The target is a DUF1801 domain-containing protein from the Terrabacteria group: MKERAREAKAEARAKKNREAGESDLLAKIAEMPEHDRMLATRLHEIISENAPDLWPKTWYGQPAYAIEGKSVVCFFQAASKFNTRYATLGFQHDANLDDGNMWPTAFAVTDLTPADEERIAALVRKAVS

The starting design is a helical minibinder of 85 residues: GDEAIREFRAAMANPDTEDALDGVIEIVIKASKSEARRALSELLGFLRKLSEEDRHYLQFNLNRHLAERGWDDLVRQLRDVFRAV

The site centres on two aromatic side chains of the target, Y60 in a loop and F82 in a helix. Around them lie K81 in the same helix, the strand residues W59, Q77 and T88, and a loop running from N83 to Y86. The binder meets this surface with helix 2, where E18 and L21 lie against target Y60 while D22, I25, E26 and I29 gather around target F82, and with helix 4, whose contacts run from E53 to E68. Every structure and binding outcome here is computed, with nothing measured. Each round makes substitutions in the binder, building on the best design so far, and is compared with that design.

Does I29M+Y57I+F60T favour or disfavour binding? It is predicted to disfavour binding strongly. In the starting design, Y57 on helix 4 rests against target Y60 and F82 and hydrogen bonds to target K81. Binder I29 also meets F82, while binder F60 only grazes target T88. The variant cannot be placed reliably on the target. Isoleucine has neither tyrosine's ring nor its hydroxyl, which makes Y57I a plausible cause, though the other substitutions may contribute.

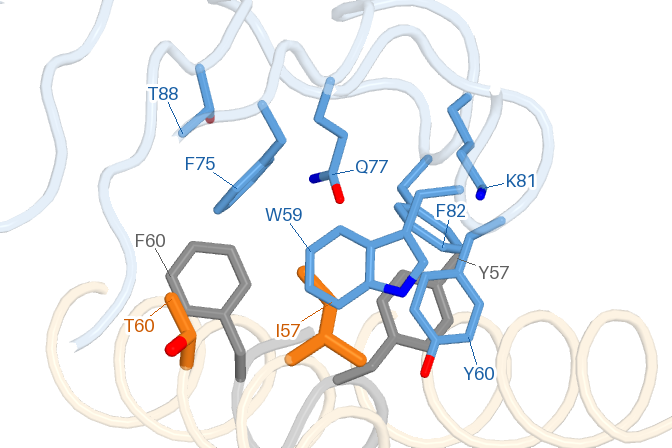
Binder substitutions Y57I and F60T, with old side chains in gray, new ones in orange and target residues, including Y60, K81, F82 and T88, in blue. Here and below, any dashes link polar atoms that lie close in one sampled model; the text follows the consensus of the predictions, so the two can differ.

What is the expected outcome of D22R+F60M+N61Q? Binding is likely to be greatly impaired. Binder D22 forms a salt bridge with target K81, and arginine puts a positive charge beside that lysine instead. Binder Y57 also loses its hold on target K81 and F82. Although M60 now packs against target F75 and Q61 keeps the hydrogen bond to target Q77, charge repulsion may outweigh them.

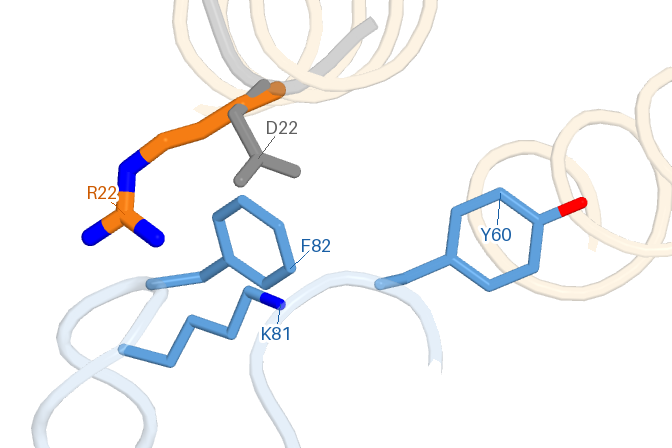
Binder substitution D22R beside target Y60, K81 and F82.

Is E26D+Y57N+R64S a good idea or a bad one for binding? A bad one by the prediction, with a steep drop. All three side chains shrink: E26 from its place on target F82, Y57 from target Y60, K81 and F82, and R64 from target T84 and Y86. No dependable pose emerges, perhaps because the shorter residues cover too little of the site.

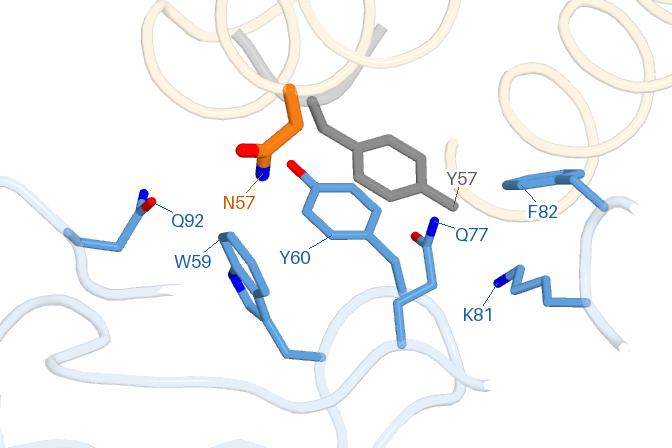
Binder substitution Y57N near target Y60, K81 and F82, with the variant laid onto the earlier design's pose.

Would L21I+E53D+N61Q bind more weakly than the best design so far, or more strongly? More weakly, according to the prediction. Binder I21 still meets target Y60, and Q61 still bonds to target Q77 but leaves F82. On helix 4, E53 hydrogen bonds to target W59 and lies against it, whereas aspartate, one carbon shorter, hardly reaches it. Binder D54 also loses part of its contact with target Y60, and new contacts elsewhere apparently do not compensate.

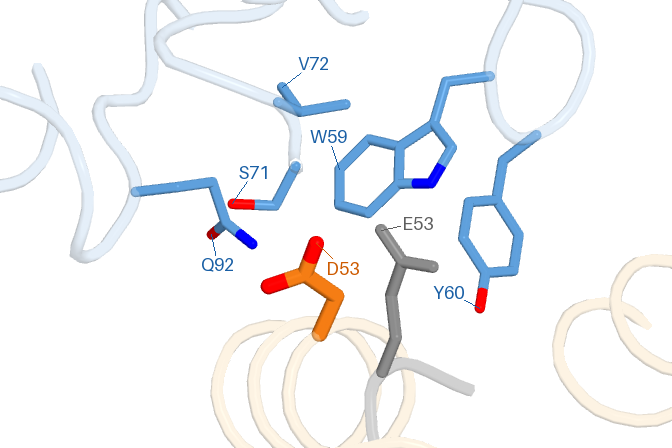
Binder substitution E53D among target W59, Y60, S71, V72 and Q92.

Which way does binding move with L21N+E26D+E53M? Predicted binding moves sharply downward. Binder L21, a hydrophobic partner for target Y60, turns polar, E26 shortens beside target F82, and methionine cannot reproduce E53's hydrogen bond to target W59. With no trustworthy pose for the variant, these possible causes cannot be separated. The starting design remains the best so far.

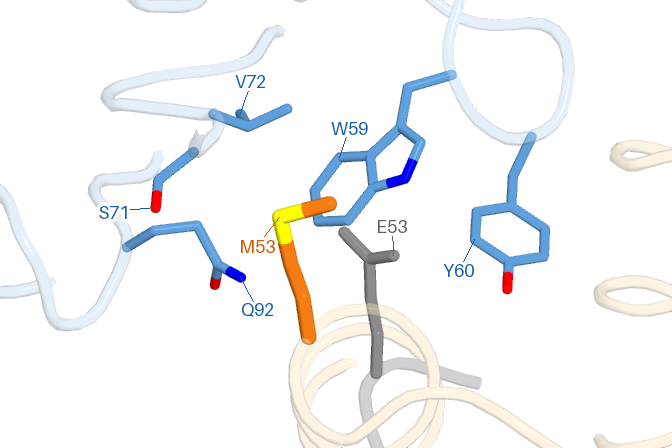
Binder substitution E53M near target W59 and Y60.

Does I29V+H65Q+D72H favour or disfavour binding? It is predicted to favour binding. H65 on helix 4 has no lasting target contact, but glutamine there hydrogen bonds to the backbone of target F82. Nearby, binder R64 gains a hydrogen bond to target T88, and E68 a salt bridge with target R85. V29 keeps isoleucine's contact with target F82, and position 72 on helix 5 has no steady partner either way. The added polar contacts are a reasonable explanation, though no substitution is tested alone. All three are carried forward.

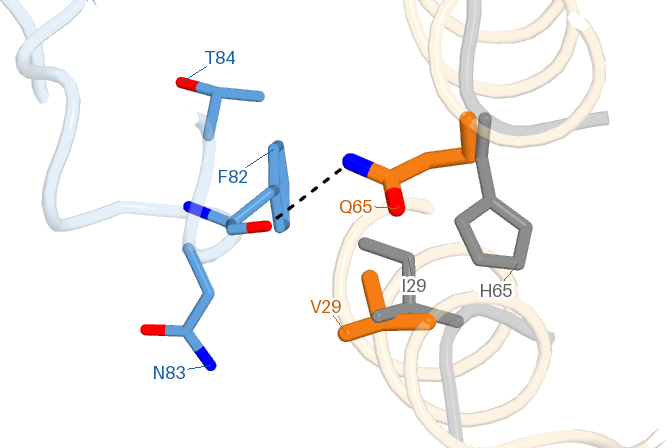
Binder substitutions I29V and H65Q beside target F82, N83 and T84.

What outcome should be expected from F8N+E26L+H56N? Binding is predicted to improve. Like the glutamate it replaces, binder L26 lies against target F82, and a hydrophobic side chain plausibly suits that ring better than a carboxylate does. Binder positions 8 on helix 1 and 56 on helix 4 make no regular target contact before or after, so the contacts cannot explain any part they play. All three substitutions join the best design so far.

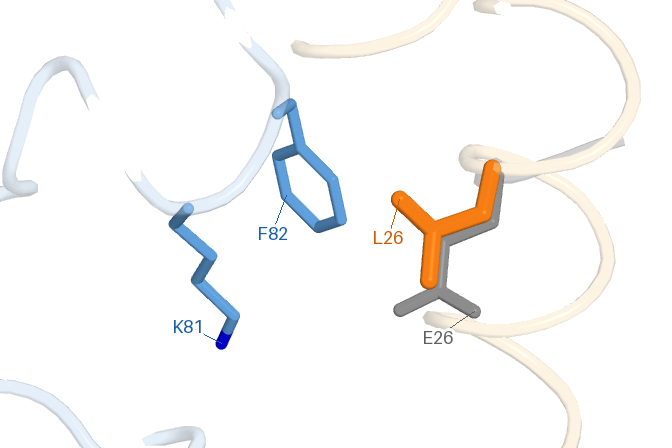
Binder substitution E26L beside target K81 and F82.

Is D22L+Y57F+N61Q a good idea or a bad one? A bad one, as computed binding falls steeply. Binder L22 still touches target F82, F57 still touches target Y60, and Q61 retains asparagine's contacts. However, target K81 loses both the salt bridge from D22 and the hydrogen bond from Y57, and F57 no longer meets F82. This suggests that hydrophobic residues are unwelcome where they replace the lysine's polar partners.

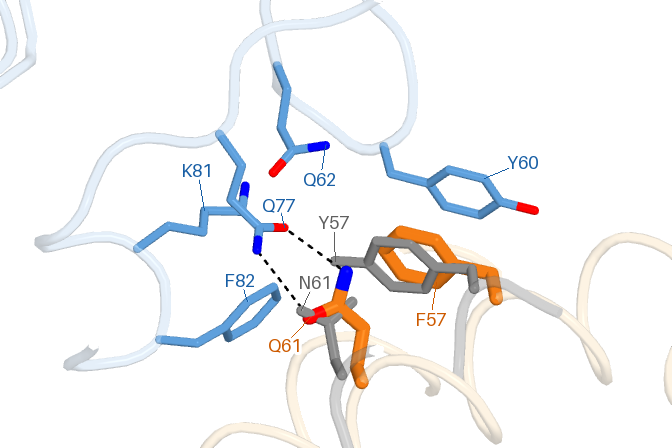
Binder substitutions Y57F and N61Q near target Y60, Q77, K81 and F82.

Would E53D+N61F+E68Q bind more weakly or more strongly? Much more weakly, the prediction says. Aspartate shortens the binder's reach toward target W59, phenylalanine replaces the amide that bonds to target Q77 with a bulky ring, and glutamine removes the charge that pairs with target R85. The variant has no convincing placement, and any of these changes could be responsible.

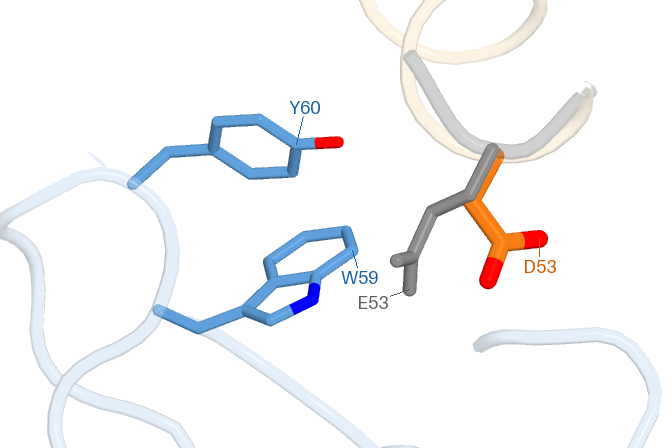
Binder substitution E53D beside target W59 and Y60, with the variant laid onto the earlier design's pose.

In which direction does D22T+N61F+Q65D move binding? Far downward, as modelled. Threonine cannot form D22's salt bridge with target K81, and F61 cannot form N61's hydrogen bond to target Q77. Aspartate also lacks the hydrogen bond donor that binder Q65 may offer the backbone of target F82. These are inferences from chemistry, since the variant's pose is uncertain.

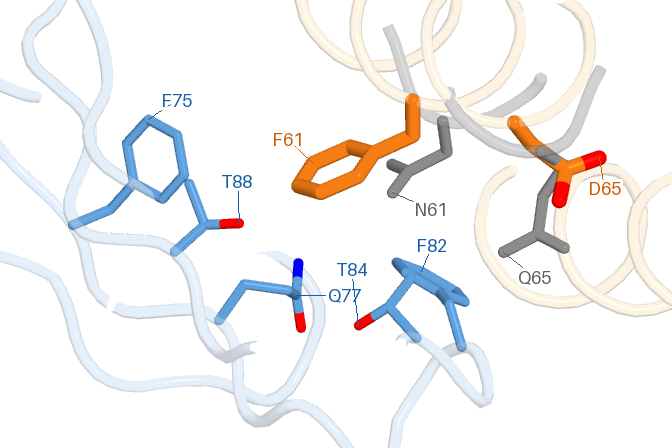
Binder substitutions N61F and Q65D near target Q77, F82 and T84.

Does D22Q+D54T+E68R favour or disfavour binding? It is expected to disfavour binding heavily. The binder's partner for target K81 becomes neutral, and its partner for target R85 becomes positive. D54 on helix 4, which hydrogen bonds to target Y60, gives way to a branched residue less suited to a helix. No reliable complex results, consistent with a need for acids opposite those basic residues.

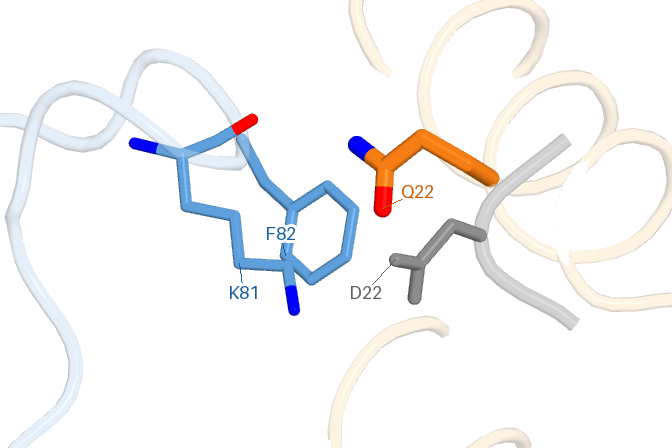
Binder substitution D22Q beside target K81 and F82, with the variant laid onto the earlier design's pose.

What is the expected effect of E18M+D22I+R64S? Binding is likely to be severely impaired. Binder I22 has no stable contact in place of the salt bridge, and S64 only brushes target Y86, where arginine lies against Y86 and bonds to T88. The binder shifts: position 18 moves from target Y60 to F82, binder R9 and M12 settle on Y60, and L21, I25 and L26 lose their aromatic partners. The lost polar contacts may help hold the helices in register.

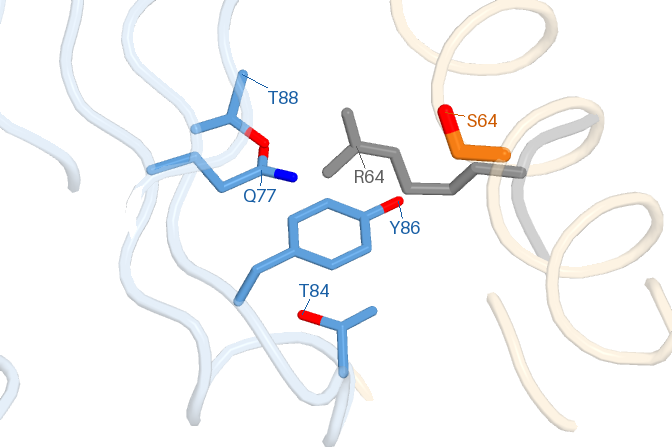
Binder substitution R64S near target Q77, T84, Y86 and T88.

Is E18M+I25R+N61T a good move or a bad one for binding? A bad one, with a large predicted drop. Replacing binder I25, which sits on target F82, with arginine brings a positive charge close to target K81. The pose changes, the D22 salt bridge breaks, and M18 lacks glutamate's contact with target Y60. Binder T61 keeps its links to target Q77 and F82, so repulsion at position 25 seems a likelier cause, though it is not isolated.

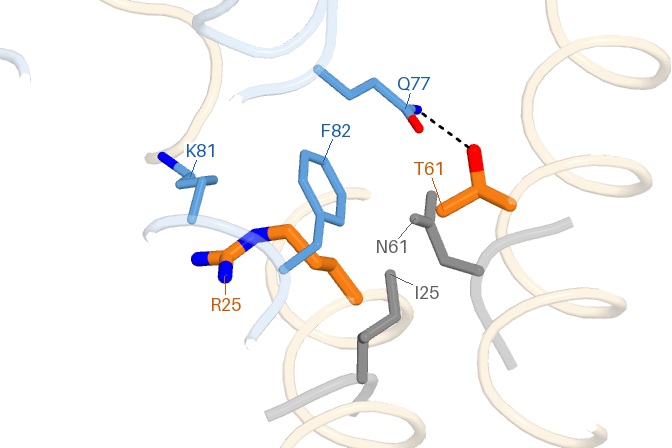
Binder substitutions N61T and I25R beside target Q77, K81 and F82.

Would E18Y+Y57H+R64S make binding weaker or stronger? Far weaker, by the computation. Binder Y18 and H57 both keep contact with target Y60, but histidine does not reproduce tyrosine's links to target K81 and F82. Serine again barely reaches target Y86 and gives up T88, and the binder moves on the site. Covering Y60 is apparently not enough to offset those losses.

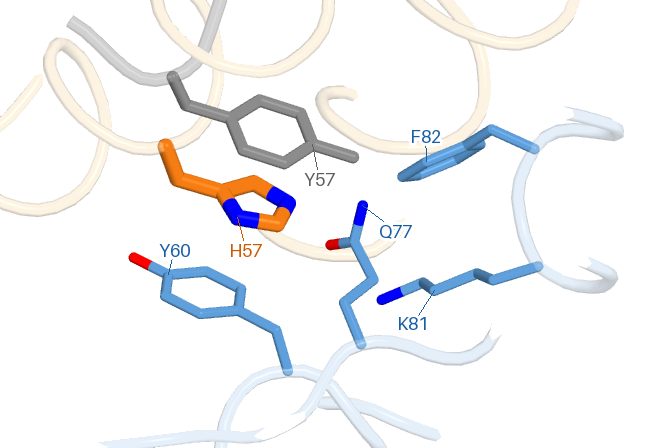
Binder substitution Y57H among target Y60, Q77, K81 and F82.

Where does binding go with I25G+E53L+E68K? The prediction takes it a long way down. Glycine removes the binder's I25 side chain from target F82 and may loosen helix 2. Leucine cannot make E53's hydrogen bond to target W59, and lysine reverses the charge facing target R85. No credible pose is found to tell these effects apart.

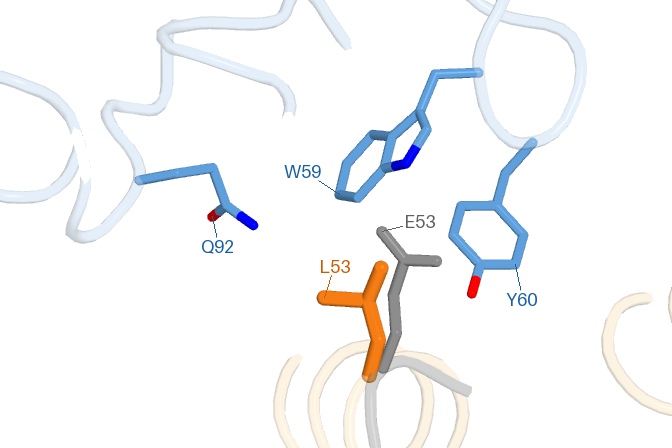
Binder substitution E53L near target W59, Y60 and Q92, with the variant laid onto the earlier design's pose.

Does D22Q+E53M+E68W favour or disfavour binding? It strongly disfavours predicted binding. Binder Q22 only skims target K81 and F82, and W68 finds no steady partner, so the salt bridges to target K81 and R85 are gone. M53 rests on target W59 without the hydrogen bond, and binder Y57 loses its bond to K81. Packing alone seems a poor replacement for these polar interactions.

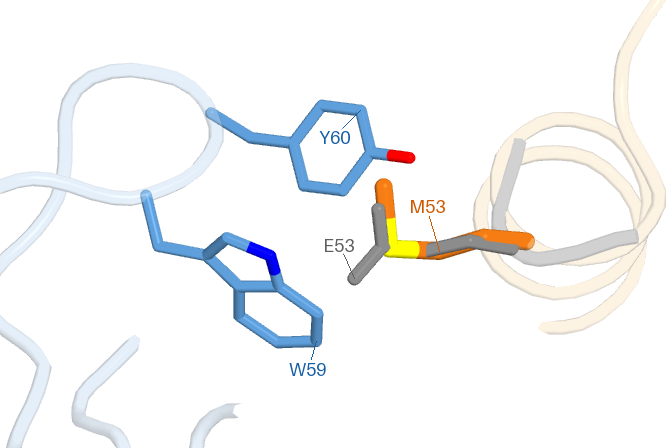
Binder substitution E53M beside target W59 and Y60.

What is the expected outcome of E18Q+E53G+R64H? Binding is likely impaired. Binder Q18 stays against target Y60. G53 makes a backbone hydrogen bond to that tyrosine but has no side chain for target W59, and H64 lies against target T84 and Y86 without arginine's bond to T88. The surviving contacts, with binder D22, Y57 and E68 unchanged, may explain why the loss is milder than most. These substitutions are not kept.

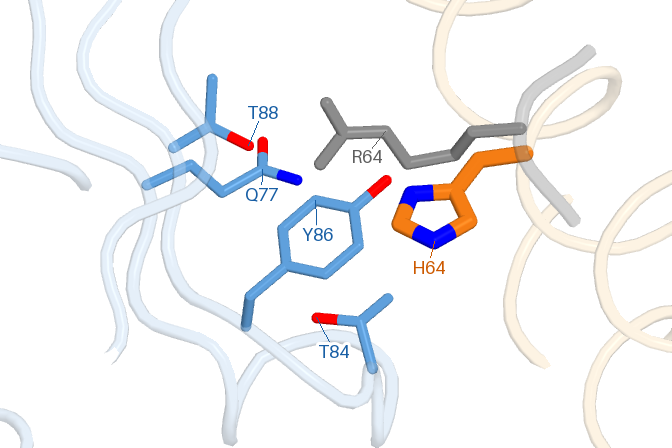
Binder substitution R64H near target Q77, T84, Y86 and T88.

The best design overall comes from round seven, combines I29V+H65Q+D72H with F8N+E26L+H56N, and is predicted to bind far better than the start, with a confidently modelled interface: GDEAIRENRAAMANPDTEDALDGVILIVVKASKSEARRALSELLGFLRKLSEEDRNYLQFNLNRQLAERGWHDLVRQLRDVFRAV

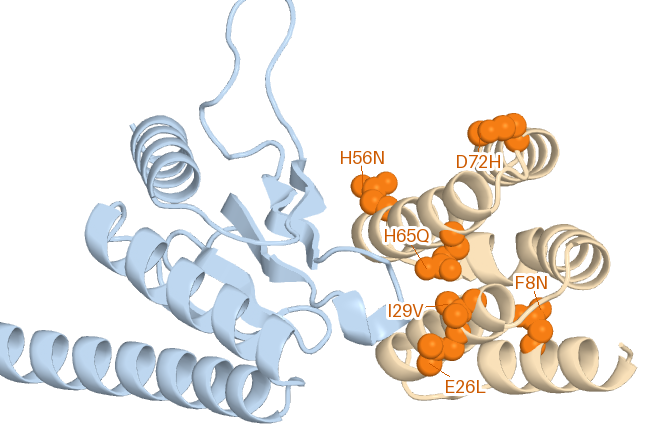
The whole final complex, with the target in pale blue, the binder in pale orange and the side chains that differ from the start as orange spheres.

The predictions favour a binder that covers the target's aromatic rings and satisfies the polar groups around them, although each preference is inferred from substitutions made in groups. On helix 2, they favour hydrophobic residues, with L21 against target Y60 and I25, L26 and V29 around target F82, alongside an acidic D22 for target K81. On helix 4, they favour tyrosine at 57, whose ring spans target Y60 and F82 and whose hydroxyl can bond to K81.

The rest of that helix's interface does best with polar side chains of suitable length: E53 for target W59, D54 for target Y60, N61 for target Q77, R64 for target Y86 and T88, Q65 for the backbone of target F82, and E68 for target R85. The predictions argue against positive charge at binder positions 22, 25 and 68, against shortening 53, 57 or 64, and against trading salt bridges or hydrogen bonds for hydrophobic bulk.